# Mutating a nanobody against PrtN

The target is the pyocin activator protein PrtN, from Pseudomonadota.

Target sequence: MECTTLKTVFLLMAQYDARAVIPIEWVARDFFSHLTADNLVRKISAGAIALPLVRMEDSVRSAKGISLLDLAAYIDRRVEAARKECRQLTGQGGR

Starting nanobody, numbered sequentially along its chain: DVQLQASGGGSVQAGGSLRLSCVASQNILSIASMGWYRQVPGSQRERVALIGLVSTDYAGSVEGRFTISRDNAKNSIYLQMNNLKPEDSAVYYCRANSTGTYWGQGTQVTVSS

Every structure here, and every gain, loss or tie, is computed rather than measured.

## Trial 1

Is the variant with S55->A, D57->L and T99->D a stronger binder? No, it is predicted to be far weaker, with no reliable placement on the target. In CDR2, S55 hydrogen-bonds to target D70, and D57 to the backbone of target L53. Neither hydrocarbon replacement offers a polar side chain. In CDR3, D99 would also bring negative charge beside target E80. Any of these could hurt.

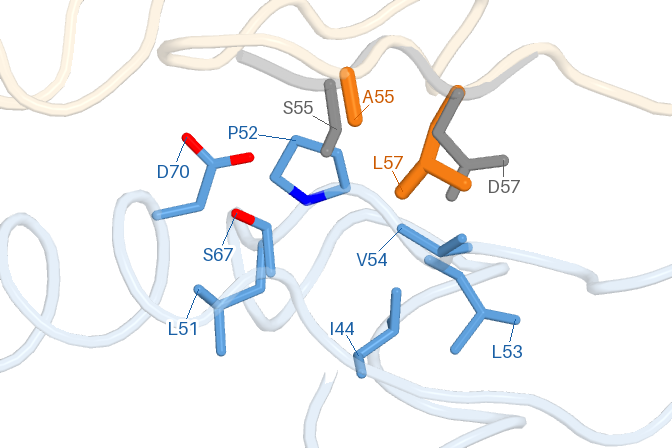
D57->L and S55->A overlaid on the earlier pose near target P52, L53 and D70, with old side chains gray, new ones orange and target residues blue. In every panel, a dashed line is a polar contact in that particular model; a bond that most other predictions lack is treated as absent in the text.

## Trial 2

Should we prioritize S33->E, S55->V and T56->L? No, predicted binding falls sharply, and no dependable pose emerges. S33 in CDR1 hydrogen-bonds to the backbone of target A50, while T56 only grazes target P52 and L53. All three replacements add bulk, and valine lacks the hydroxyl that S55 offers target D70.

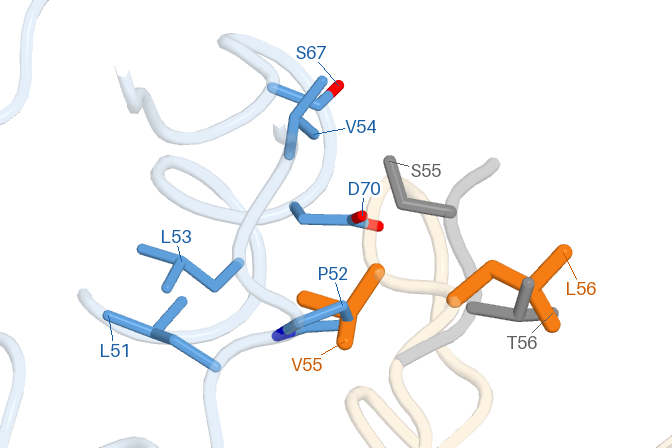
S55->V and T56->L on the earlier pose, near target P52, L53 and D70.

## Trial 3

How does S33->A with T99->A fare against the working design? About equally in the prediction, so we keep the starting sequence. A33 gives up the hydrogen bond to target A50, and A99 rests against target E80 as threonine did. Neither hydroxyl seems essential.

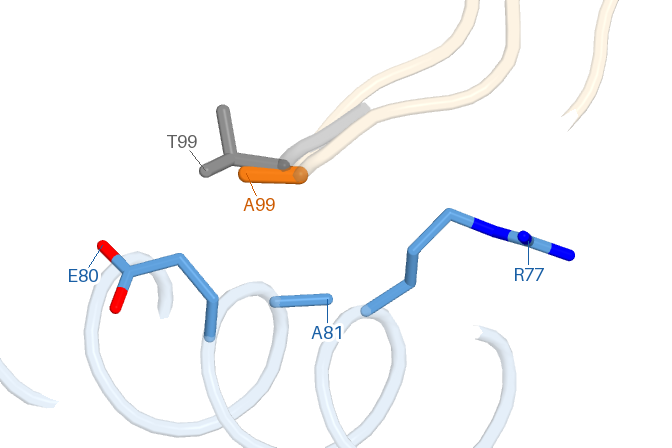
T99->A beside target R77, E80 and A81.

## Trial 4

What's the verdict on L29->F, G52->S and T99->N? Very unfavourable: predicted binding is much weaker and the pose uncertain. L29 in CDR1 only brushes target M1, and G52 in CDR2 brushes target P52 and D70. A side chain at 52 might crowd the loop, but the changes at 29 and 99 cloud that inference.

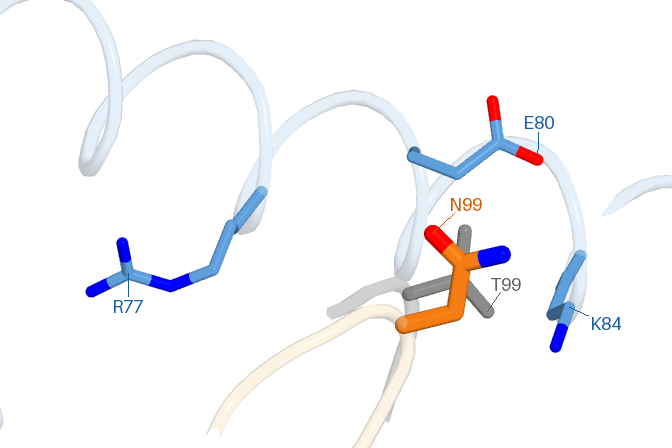
T99->N near target R77, E80 and K84.

## Trial 5

Does S55->V with T99->M make a stronger binder? No, a far weaker one is predicted, without a settled pose. Methionine lengthens the side chain beside target E80, and valine again removes the hydroxyl facing target D70. The recurring losses cast suspicion on replacing S55, though it never changes alone.

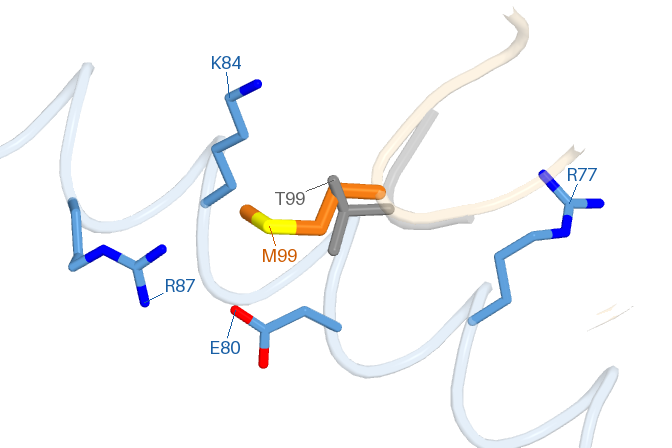
T99->M on the earlier pose, near target E80, K84 and R87.

## Trial 6

Should S98->A with Y102->V get priority? No, predicted binding falls, and the placement becomes unreliable. In CDR3, S98 only skims target R77 and Y102 has no steady partner, so the contacts don't explain this loss.

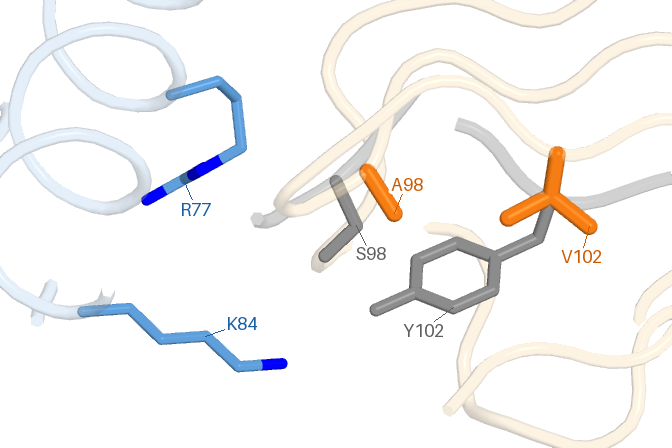
S98->A and Y102->V with target R77 and K84.

## Trial 7

How do S33->A, N97->D and T99->A compare with the working design? They fare better in the prediction, and all three carry forward. D97 in CDR3 keeps asparagine's contact with target A50 and adds one with target R77, which binder A32 no longer presses against. The two alanines were neutral in trial 3, so the gain points to N97->D. A carboxylate plausibly suits the nearby positive arginine.

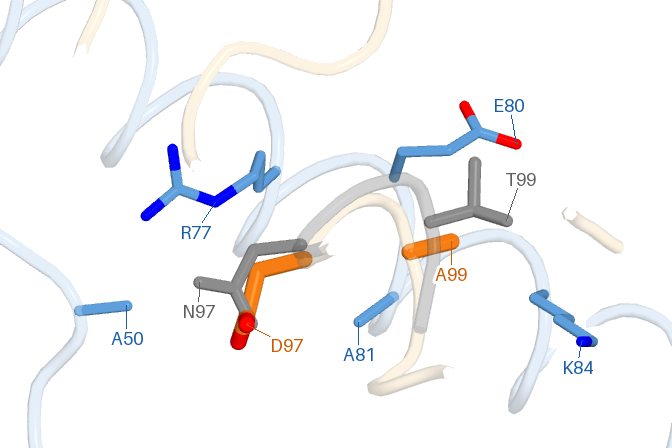
T99->A and N97->D near target A50, R77 and E80.

## Trial 8

What's the verdict on L50->I, R95->L and D97->R? Strongly unfavourable for predicted binding, with no trustworthy pose. L50 in CDR2 lies against target A50, L51 and P52, and isoleucine branches differently. In CDR3, leucine cannot replace R95's hydrogen bond to the backbone of target G47, while R97 would put positive charge beside target R77. Each could contribute.

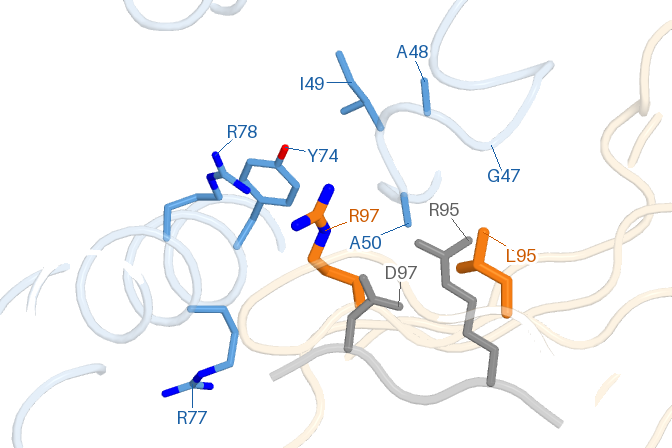
D97->R and R95->L near target G47, A50 and R77.

## Trial 9

Is the variant with T56->S and D57->P a stronger binder? No, it is modelled as much weaker and cannot be placed with confidence. In the working design, D57 hydrogen-bonds to the backbone of target L53 and forms a salt bridge with target R55. Proline has no charge and constrains the backbone, making it a likelier culprit than the modest trim at 56.

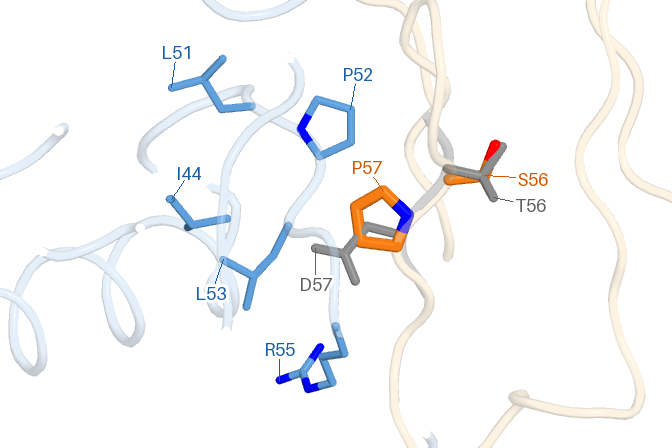
D57->P and T56->S on the earlier pose, near target P52, L53 and R55.

## Trial 10

Should we prioritize L50->V, T56->Y and R95->T? No, expected binding drops steeply and the pose is unresolved. Valine shortens the side chain covering target A50 to P52, threonine probably cannot reach target G47, and tyrosine adds a large ring at a marginal contact. Their effects can't be separated.

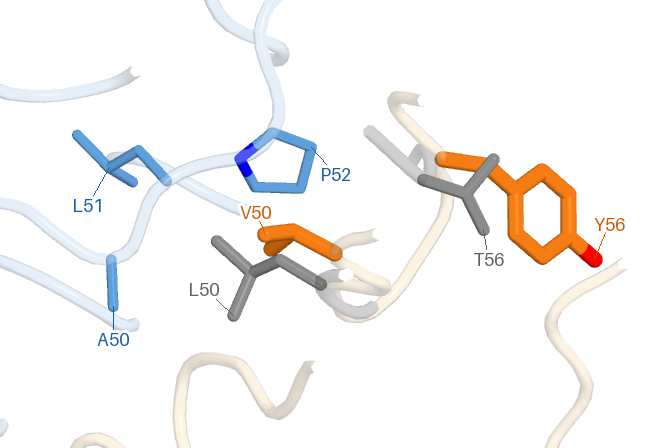
L50->V and T56->Y beside target A50, L51 and P52.

## Trial 11

How do D97->N, S98->G and A99->G fare? Far worse, by prediction. N97 still meets target A50 but loses target R77, which binder A32 contacts again. G98 still only skims that arginine, and G99 makes just glancing contact with target E80. Losing the charge fits trial 7, though adjacent glycines may also loosen CDR3.

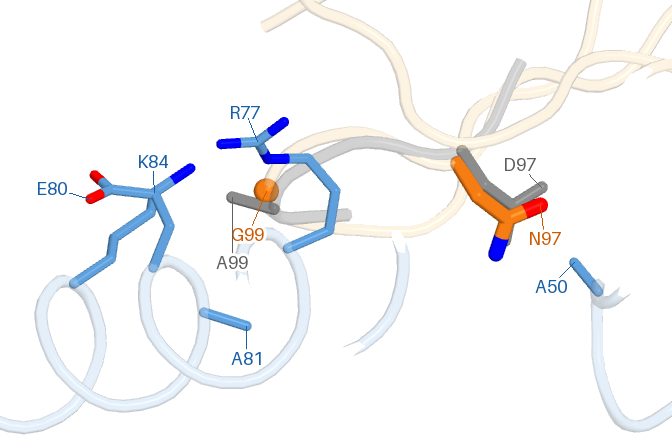
A99->G and D97->N near target A50, R77 and E80.

## Trial 12

What's the verdict on D57->Y with A99->T? Unfavourable, with far weaker predicted binding and no convincing pose. Threonine and alanine at 99 looked interchangeable in trial 3, so suspicion falls on Y57. Its bulky, neutral ring replaces the carboxylate that engaged target L53 and R55.

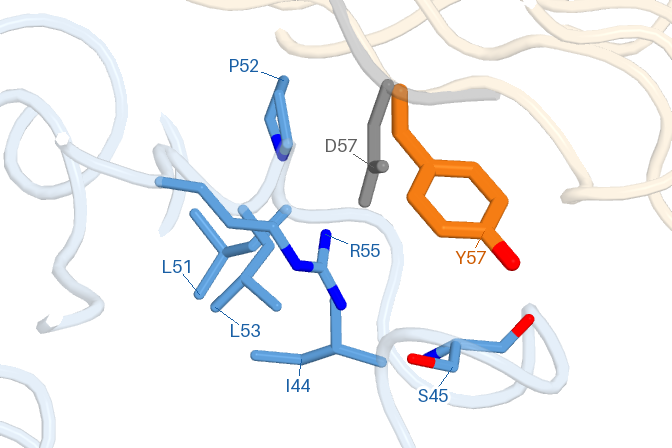
D57->Y on the earlier pose, near target P52, L53 and R55.

## Trial 13

Do G52->Y, L53->R and Y102->V give a stronger binder? No, the prediction is far weaker, and the placement doubtful. Binder L53 in CDR2 rests on target A73 while its backbone hydrogen-bonds to target D70. Arginine puts charge on that nonpolar contact, and a ring at 52 may crowd it. Y102, which now brushes target K84, is lost too.

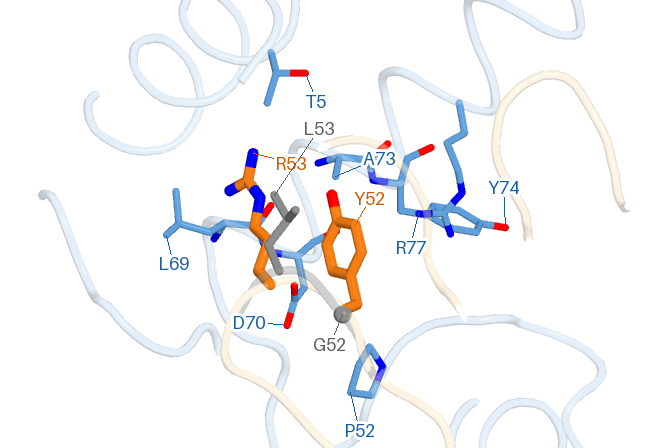
G52->Y and L53->R on the earlier pose, near target P52, D70 and A73.

## Trial 14

Is V54->L with D97->Y worth prioritizing? No, computed binding falls a long way, leaving no firm pose. Binder V54 in CDR2 sits against target L69, with its backbone bonded to target D70, and leucine could disturb that fit. Tyrosine also removes the negative charge beside target R77.

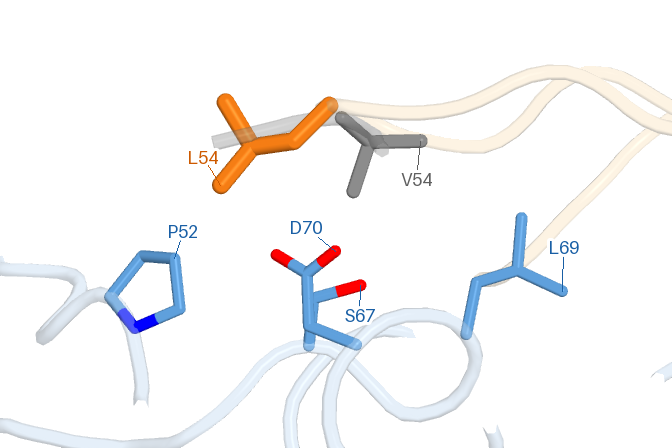
V54->L near target S67, L69 and D70.

## Trial 15

How does S98->A with T101->P fare against the working design? It fares better in the prediction, and both mutations carry forward. A98 hardly meets target R77, and P101 in CDR3 has no steady partner. The gains appear elsewhere: D97 trades simple packing on target R77 for a salt bridge and a backbone hydrogen bond, and binder I31 bonds to the same arginine through its backbone. The pair may hold CDR3 in a more suitable shape, but neither mutation is tested alone.

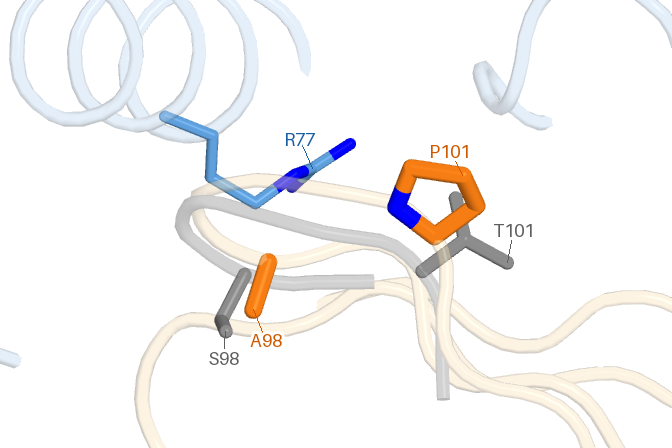
S98->A and T101->P with target R77.

## Trial 16

What's the verdict on L53->Y with S55->G? Heavily unfavourable for predicted binding, and the pose is no longer credible. Tyrosine enlarges the side chain on target A73, while glycine removes the serine that meets target P52 and D70. Either might unsettle CDR2's backbone hydrogen bonds to that aspartate.

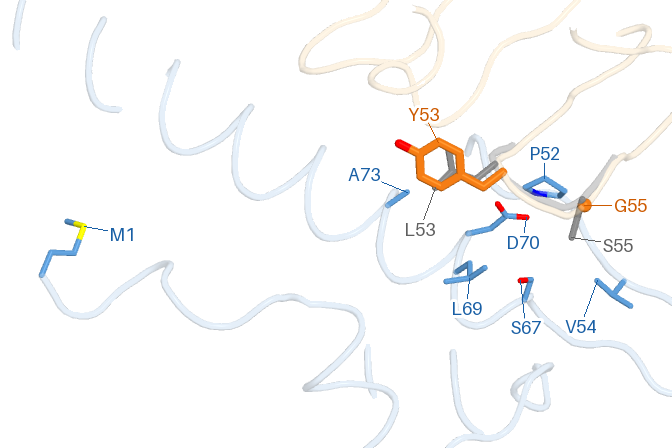
L53->Y and S55->G near target P52, D70 and A73.

## Trial 17

Is the variant with I31->L and A32->G a stronger binder? No, it is expected to be much weaker. In CDR1, L31 loses the backbone hydrogen bond to target R77, which G32 only grazes, as alanine did. Binder E63 also comes close to the like-charged target D58. A shift in the loop or the overall pose could explain both changes.

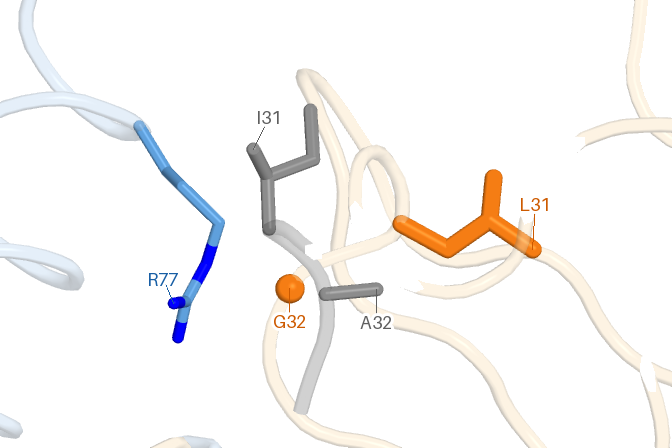
I31->L and A32->G near target R77, with the old binder overlaid on the new pose.

## Trial 18

Should we prioritize A32->T, G52->R and D57->E? No, predicted binding plunges, with no clear placement. A32 lightly touches target R77, and G52 target P52 and D70, so larger residues may not fit. Glutamate keeps the charge at 57 but lengthens the side chain. No single cause can be assigned.

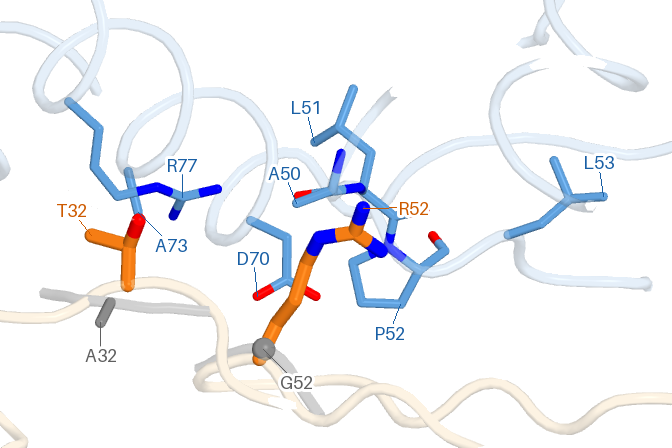
A32->T and G52->R on the earlier pose, near target P52, D70 and R77.

## Trial 19

How do D57->E, A98->S and P101->T fare? Far worse, in the prediction. E57 preserves aspartate's contacts with target P52 and L53, and the restored S98 and T101 make little or no contact. Yet D97 loses its salt bridge to target R77. This fits indirect support from A98 and P101, although E57 may share the blame.

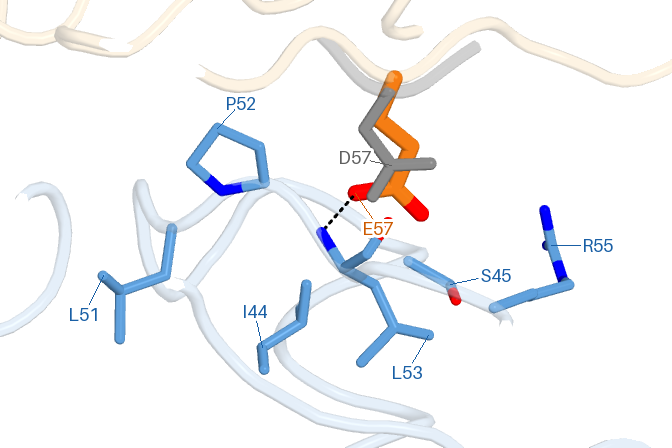
D57->E beside target P52, L53 and R55.

## What this target wants from a binder

The best design comes from trial 15 and carries S33->A, N97->D, S98->A, T99->A and T101->P. It is predicted to bind far better than the start, with moderate confidence in its interface.

Final sequence: DVQLQASGGGSVQAGGSLRLSCVASQNILSIAAMGWYRQVPGSQRERVALIGLVSTDYAGSVEGRFTISRDNAKNSIYLQMNNLKPEDSAVYYCRADAAGPYWGQGTQVTVSS

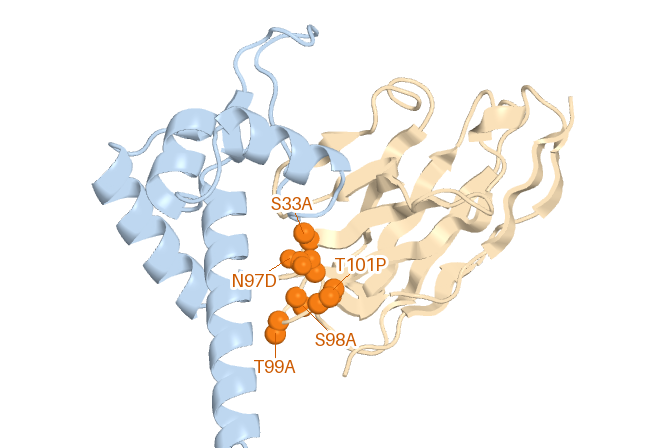
The final complex, with the target pale blue, the binder pale orange and the changed side chains as orange spheres.

The predictions favor a short acidic side chain at binder position 97, paired with target R77, which also bonds to the backbone of binder I31. They favor A98 and P101 together, apparently for loop shape. Alanine suffices at 33 and 99.

In CDR2, they favor keeping nonpolar L50 on target A50 to P52, and binder L53 and V54 on target A73 and L69, with their backbones bonded to target D70. The small hydroxyl of S55 suits that same aspartate, and D57 supplies a polar partner for the backbone of target L53.

Binder Y37 and R95 hydrogen-bond to the backbone of target G47, and binder R47 to that of target I44. Binder D1 and Y102 engage target K84. Of these, Y37, R47 and D1 were never varied, so their importance is untested.

The predictions discourage removing the charge at 97, adding a side chain at G52, replacing S55, D57 or R95, and introducing bulk in CDR2 or glycines in the contacting loops. Because every trial combines mutations, these warnings are firmer as a pattern than for any single position.